Engineer: The target is a TetR family transcriptional regulator from Nocardia: MTGTETLSTELTAAERRAALRRLVVIFGLMNKMIELSAAGAPRQLAEHAAAARDLVGELVTDIARLP

The starting antibody Fv, numbered sequentially along each chain, is: VH: QVQLQQSGTELMRPGASVKISCKAFGYTFTKYLINWMKQRPGQGLDWIGYIYPSVGFATNNRKFKGKATLTVDRSSSTAYMELSSLTSEDSAVYYCAREENFTGIFDYWGQGTLVTVSA VL: DIVLTQSPTYLAVSLGQRATISCRASESVLFDGEDLLHWYQQKPGQPPKLLIYRASNLESGIPARFSGSGSRTDFTLTINPVETDDVATYYCQQSNLISTTFGSGTKLEIK

Co-folded model of the target and the binder:
Amino acid sequence: MTGTETLSTELTAAERRAALRRLVVIFGLMNKMIELSAAGAPRQLAEHAAAARDLVGELVTDIARLP
Amino acid sequence: QVQLQQSGTELMRPGASVKISCKAFGYTFTKYLINWMKQRPGQGLDWIGYIYPSVGFATNNRKFKGKATLTVDRSSSTAYMELSSLTSEDSAVYYCAREENFTGIFDYWGQGTLVTVSA
Amino acid sequence: DIVLTQSPTYLAVSLGQRATISCRASESVLFDGEDLLHWYQQKPGQPPKLLIYRASNLESGIPARFSGSGSRTDFTLTINPVETDDVATYYCQQSNLISTTFGSGTKLEIK
Repeated sequence: MTGTETLSTELTAAERRAALRRLVVIFGLMNKMIELSAAGAPRQLAEHAAAARDLVGELVTDIARLP
Repeated sequence: QVQLQQSGTELMRPGASVKISCKAFGYTFTKYLINWMKQRPGQGLDWIGYIYPSVGFATNNRKFKGKATLTVDRSSSTAYMELSSLTSEDSAVYYCAREENFTGIFDYWGQGTLVTVSA
Repeated sequence: DIVLTQSPTYLAVSLGQRATISCRASESVLFDGEDLLHWYQQKPGQPPKLLIYRASNLESGIPARFSGSGSRTDFTLTINPVETDDVATYYCQQSNLISTTFGSGTKLEIK
């Protein structure tokens, strides 16, 4: 790779660490969704699903970024 | 400017509960984790846990499970921490802090809330 | 949990001299080539303030006389030269994926 463009398309170690922390939060949200489903709480379930989707969207945006 | 403003000093009795607040200014409240820390006099900082304000999803350090409950009110951009069954060991300054971009780095801190539990 | 041990607990340094503060982790804080160890300054009656992130990166607005070094388990915060504004307690912090811990603190005084 030339010395100019590889860094703009690859995640840094710090960015990868942040991505993994988002995944930890998403996993927690998914575990909470299972609890809410069992408790019959559809409004809270939908809110947690939307939050998980938003975090996934941030990850996709970060990973797919282009200069 | 990004700012976290905490509620004032609490003078409490053993066995009571207290709820302290952390109001966020100058940024999108729902996009950043809020972390809470405990600092006893002359001691270091203990991490209590975090809350994701988008839905109020919280995770506590195992040491504080059952002691601290983290919540948010999104309409007022305010995070809360409730401490239950207070003892003298809960006497400390408590801080809220914003976590930068899911990095575990705390870039903005509240001014701290002193909680004193006396018999 | 990763335990962070700071030394010395108390440090007295003459104005204009070099202060060196150590933080030792009970296990490596290296993640994917980066050390997830950060340094904070706390003055009396104030919250901690971020100085150094990821071992050696100076936070914006922090004077260049602060520097960080080290890797894996052994880390150093250096203040050179020490000024009166530096009287404070200094904490290291590790930030793994699930949790975080802080060092016990080092109080810097001017002698």

Analyst: All structures and binding effects here are model predictions, not experimental findings.

Engineer: In the heavy chain's CDR-H1, H:Asn35 only grazes target Arg21. True or false: H:N35L would cost some binding.

Analyst: False; it is predicted to gain binding and becomes the parent for the next step. Leucine makes no steady target contact, and H:Phe102 loses its contact with target Val25, so the contacts don't explain the gain.

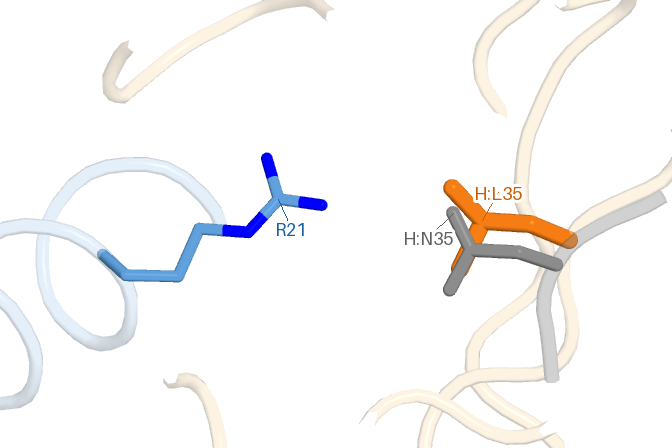
H:N35L near target Arg21, with the old side chain gray, the new one orange and the target blue. Each close-up shows one of several predicted models, with close polar atoms joined by dashes; the discussion ignores those that don't recur across predictions.

Engineer: H:Phe57 in CDR-H2 rests on target Gly28, Leu29 and Lys32. H:Phe102 in CDR-H3 lies against target Ala18, Arg21, Arg22 and Leu55, its backbone hydrogen-bonded to Arg17. After H:F57L+H:F102E, does the antibody bind more or less avidly?

Analyst: Far less avidly, the model suggests, so the parent stays. No reliable bound arrangement emerges. Removing both rings probably strips away nonpolar packing, though neither substitution can be blamed alone.

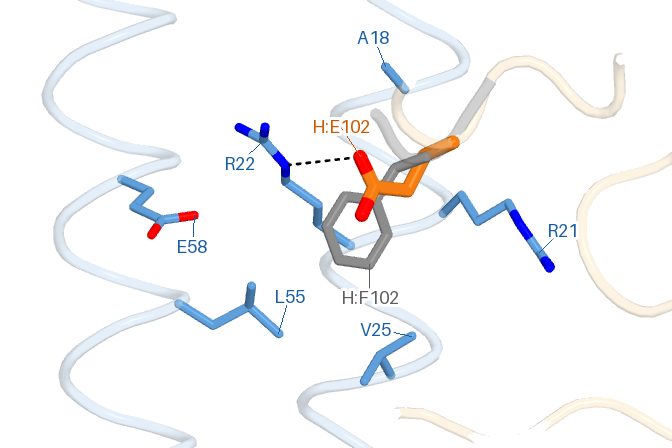
H:F102E among target Ala18, Arg21, Arg22, Val25 and Leu55.

Engineer: I'd welcome your opinion on whether H:F102W, on that same patch, pushes affinity up or down.

Analyst: Up, by prediction, and it is carried forward. Tryptophan keeps the phenylalanine's contacts and reaches target Val25, although H:Asn101 loses its hydrogen bond to target Arg22. The larger ring likely covers more of the nonpolar surface, which includes the arginines' hydrocarbon stems.

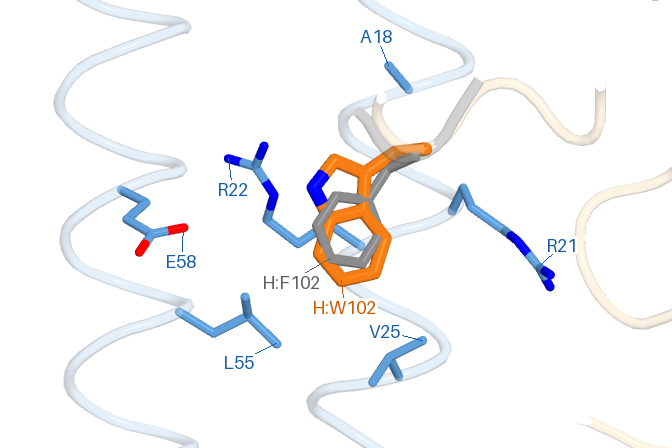
H:F102W among target Ala18, Arg21, Arg22, Val25 and Leu55.

Engineer: Consider H:S54K, where the CDR-H2 serine brushes target Ala51. Does it raise, lower or preserve binding?

Analyst: It preserves predicted binding and is not kept. Lysine forms a salt bridge with target Asp54, but the cost of shedding water and fixing a flexible side chain may cancel the attraction.

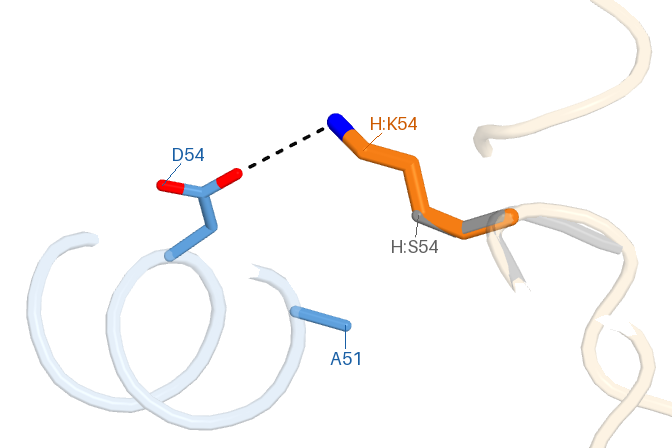
H:S54K beside target Ala51 and Asp54.

Engineer: In the light chain's CDR-L1, L:Glu34 touches target Ala13. Does L:E34D give better affinity than the parent has?

Analyst: No, about equal computed affinity, so glutamate stays. Aspartate contacts target Arg17 and forms a salt bridge with it, while both this position and L:Asp32 leave target Ala13. That looks like an even trade.

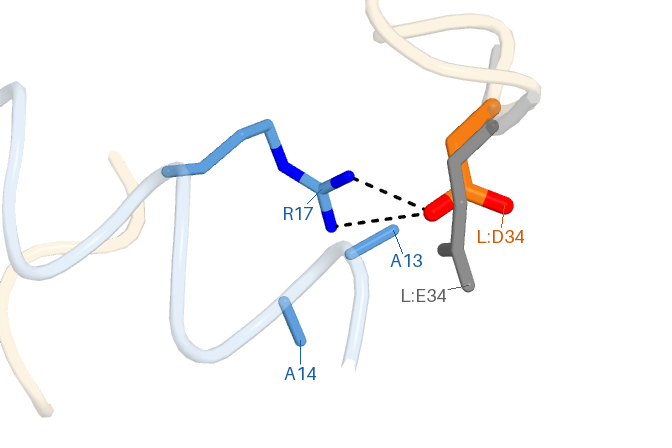
L:E34D with target Ala13, Ala14 and Arg17.

Engineer: H:Gly104 in CDR-H3 hardly reaches target Arg17, to which L:Asn96 in CDR-L3 makes a backbone hydrogen bond. Is H:G104E+L:N96L worth synthesizing for tighter binding?

Analyst: Probably not; modelled binding looks unchanged, and the parent stands. Glutamate forms a salt bridge with target Arg17 and leans on Arg21, and leucine retains the backbone bond. However, neighboring L:Leu97 loses its packing against target Leu20 and Arg21 and its backbone bond to Arg21, which may offset the new contacts.

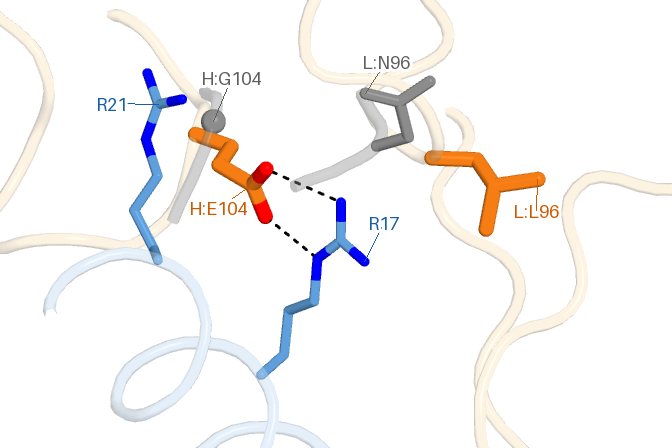
H:G104E+L:N96L with target Arg17 and Arg21.

Engineer: H:Tyr52 in CDR-H2 covers target Val25, Leu29 and Leu55, while L:Ile98 in CDR-L3 skims target Arg21 and Val24. True or false: H:Y52R+L:I98V would cost binding.

Analyst: True, a large loss is predicted, and the pair is dropped. Valine settles against target Val24, but arginine holds only target Leu55. A charge replacing a ring on this hydrophobic patch is the likelier cause, though the step doesn't isolate it.

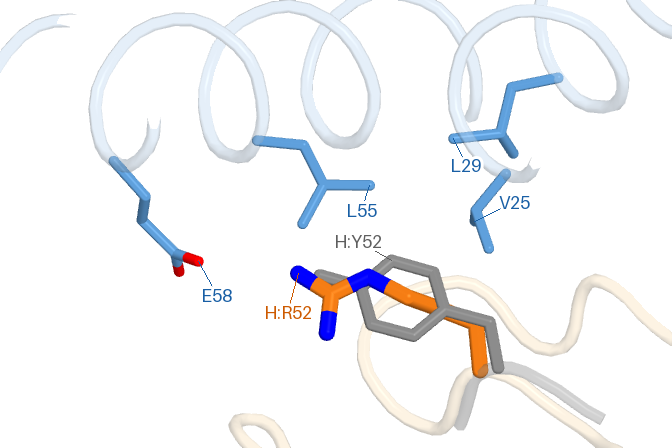
H:Y52R with target Val25, Leu29, Leu55 and Glu58.

Engineer: In the parent, H:Lys31 of CDR-H1 just brushes target Glu58, and H:Phe57 sits on target Gly28, Leu29 and Lys32. After H:K31R+H:F57T, is binding more or less avid?

Analyst: Less avid in the model, so neither is kept. Arginine stays marginal at target Glu58. Threonine retains target Leu29 and hydrogen-bonds to His48, but gives up Gly28 and Lys32. The lost ring may matter most, despite a new salt bridge from H:Arg74 to target Glu47.

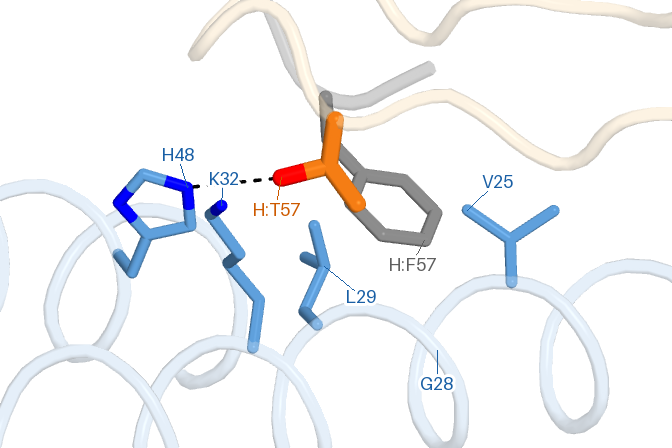
H:F57T with target Gly28, Leu29, Lys32 and His48.

Engineer: H:Thr103 in CDR-H3 has only glancing contact with target Arg17. In your opinion, does H:T103S push affinity up or down?

Analyst: Neither direction, as computed, and threonine remains. Serine makes a backbone hydrogen bond to target Arg17, but neither that nor the missing methyl group seems to matter much.

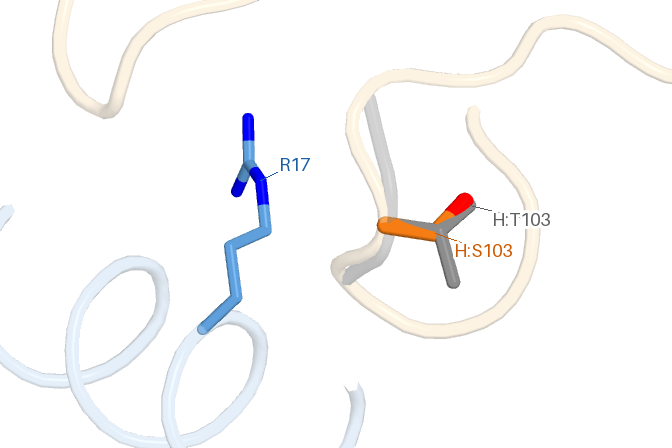
H:T103S beside target Arg17.

Engineer: Consider H:Y52F, at the tyrosine over target Val25, Leu29 and Leu55. Does it raise, lower or preserve binding?

Analyst: It is expected to preserve binding, and the parent is unchanged. Phenylalanine meets the same residues, suggesting that the ring does the work and the hydroxyl is dispensable.

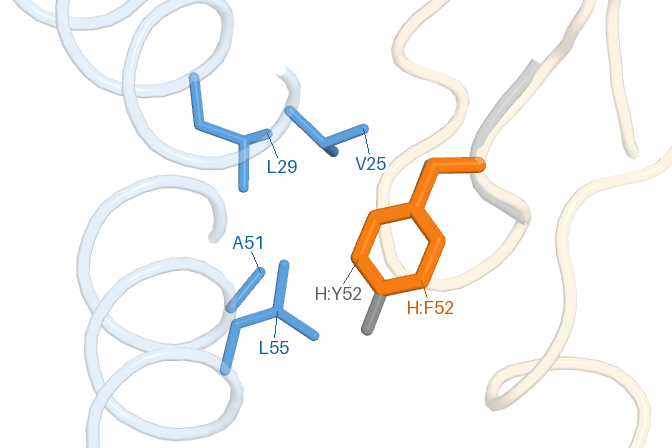
H:Y52F with target Val25, Leu29, Ala51 and Leu55.

Engineer: H:Y52I+H:E99Q changes that tyrosine along with H:Glu99 in CDR-H3, the salt-bridge partner of target Arg21. Does it give better affinity than the parent?

Analyst: No, far poorer predicted affinity, so it is set aside. Isoleucine misses target Leu55, and neutral glutamine scarcely meets target Arg21. That arginine trades its backbone bond with L:Leu97 for bonds with H:Trp102 and H:Thr103. Reduced packing and the lost charge pair could both contribute.

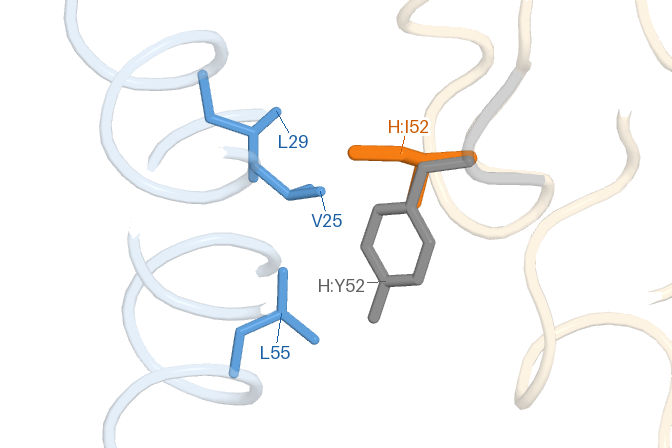
H:Y52I with target Val25, Leu29 and Leu55.

Engineer: H:Trp102 spans target Ala18, Arg21, Arg22, Val25 and Leu55. Is H:W102D worth synthesizing if my goal is tighter binding?

Analyst: No, it is predicted to bind far worse, and tryptophan stays. Aspartate gains a salt bridge to target Arg22 but loses Val25 and Leu55. In CDR-H2, H:Tyr50, H:Tyr52 and H:Val55 also lose target Val25, Leu29 and Glu47, respectively. Even among arginines, a matching charge apparently cannot replace a broad ring here.

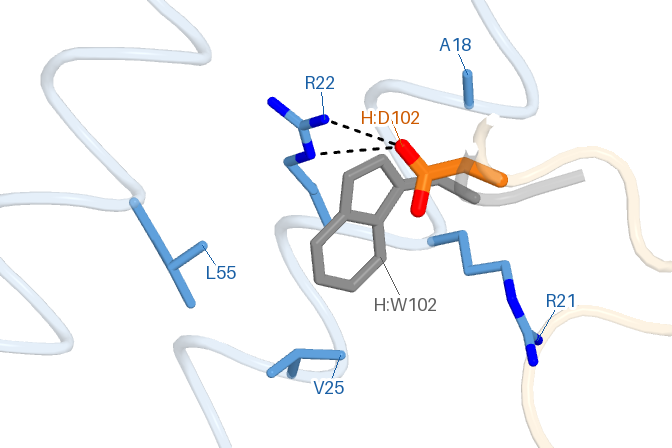
H:W102D among target Ala18, Arg21, Arg22, Val25 and Leu55.

Engineer: L:Glu34 touches target Ala13, and L:Ser95 in CDR-L3 makes a backbone hydrogen bond to target Arg17. True or false: L:E34Y+L:S95K would cost binding.

Analyst: True, computed binding falls sharply, and the parent holds. Both contacts survive, but lysine puts a positive charge near target Arg21. Repulsion is a plausible cause, perhaps compounded by removing an acid from beside this basic helix.

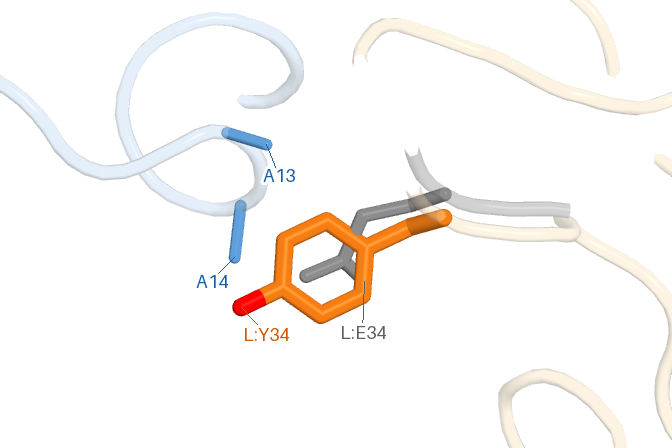
L:E34Y beside target Ala13 and Ala14.

Engineer: H:Leu35 has no lasting target contact, while H:Glu99 pairs with target Arg21. After H:L35K+H:E99V, does the antibody bind more or less avidly?

Analyst: Much less avidly, by prediction, so both are discarded. Neither new residue steadily engages the target. The salt bridge disappears, target Arg21 again switches backbone partners, and H:Tyr52 loses target Leu29. Removing an acid while adding a base probably makes the site less hospitable to arginine.

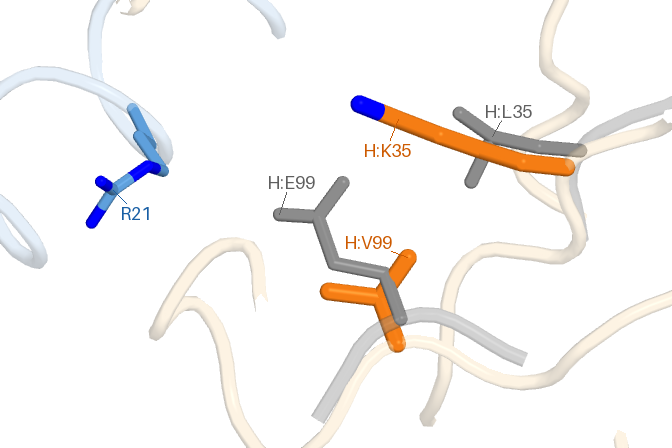
H:L35K+H:E99V near target Arg21.

Engineer: H:E99Y+H:T103Q replaces that same glutamate and the threonine grazing target Arg17. Would you say affinity goes up or down?

Analyst: Far down in the model, leaving the parent in place. Tyrosine lies against target Arg21 and hydrogen-bonds to it, while glutamine only brushes it. H:Trp102 loses target Arg21, Arg22 and Val25 and touches Glu15 instead. The bulkier pair may displace the loop, besides sacrificing the salt bridge.

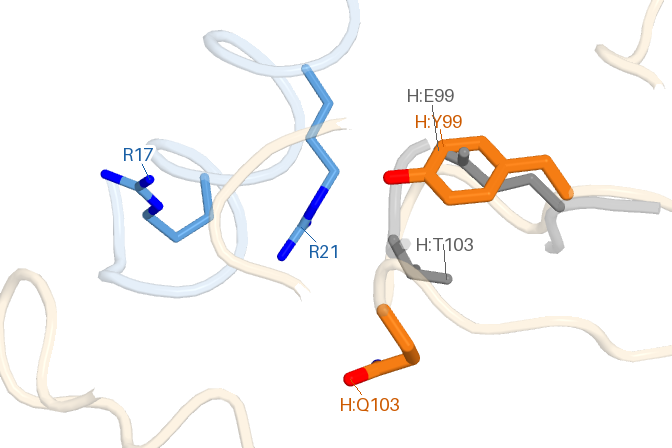
H:E99Y+H:T103Q with target Arg17 and Arg21.

Engineer: Consider H:G104E+L:L36Q. The glycine hardly reaches target Arg17, while L:Leu36 in CDR-L1 rests against it. Does this raise, lower or preserve binding?

Analyst: It raises predicted binding and becomes the parent. Glutamate again forms a salt bridge with target Arg17 and lies against Arg21, while glutamine keeps the Arg17 contact. Unlike with H:G104E+L:N96L, L:Leu97 holds its contacts, which may let the bridge pay off. Polar glutamine might also suit these charged surroundings, so the credit belongs to the pair.

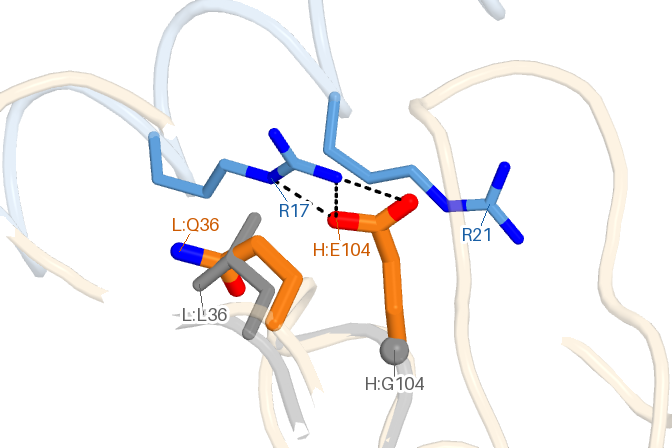
H:G104E+L:L36Q with target Arg17 and Arg21.

Engineer: Which design is best overall?

Analyst: The one carrying H:N35L+H:F102W+H:G104E+L:L36Q, which has a confidently modelled interface and far better predicted binding than the start: VH: QVQLQQSGTELMRPGASVKISCKAFGYTFTKYLILWMKQRPGQGLDWIGYIYPSVGFATNNRKFKGKATLTVDRSSSTAYMELSSLTSEDSAVYYCAREENWTEIFDYWGQGTLVTVSA VL: DIVLTQSPTYLAVSLGQRATISCRASESVLFDGEDQLHWYQQKPGQPPKLLIYRASNLESGIPARFSGSGSRTDFTLTINPVETDDVATYYCQQSNLISTTFGSGTKLEIK

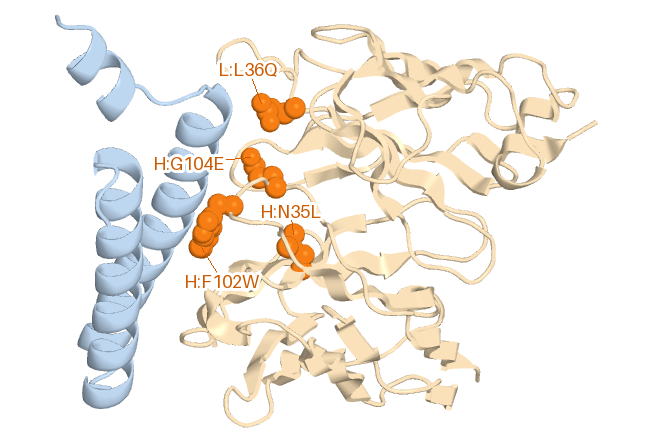
The final complex, with the target pale blue, the binder pale orange and side chains that differ from the start as orange spheres.

Engineer: What does this target want from a binder?

Analyst: The predictions favor acids placed against its arginines: H:Glu99 at target Arg21, H:Glu104 with L:Gln36 at target Arg17, and L:Asp32, never varied, at target Arg16. They also favor aromatic cover for its nonpolar surface: tryptophan at H:102, tyrosine or phenylalanine at H:52, and probably phenylalanine at H:57. Leucine is preferred to asparagine at H:35, and the backbone bonds of L:Ser95 and L:Leu97 look worth preserving.

They argue against trading those rings for small or charged side chains and, judging from paired substitutions, against removing H:Glu99 or putting lysine near target Arg21. An added salt bridge does not by itself ensure better predicted binding, especially when existing packing is lost with it.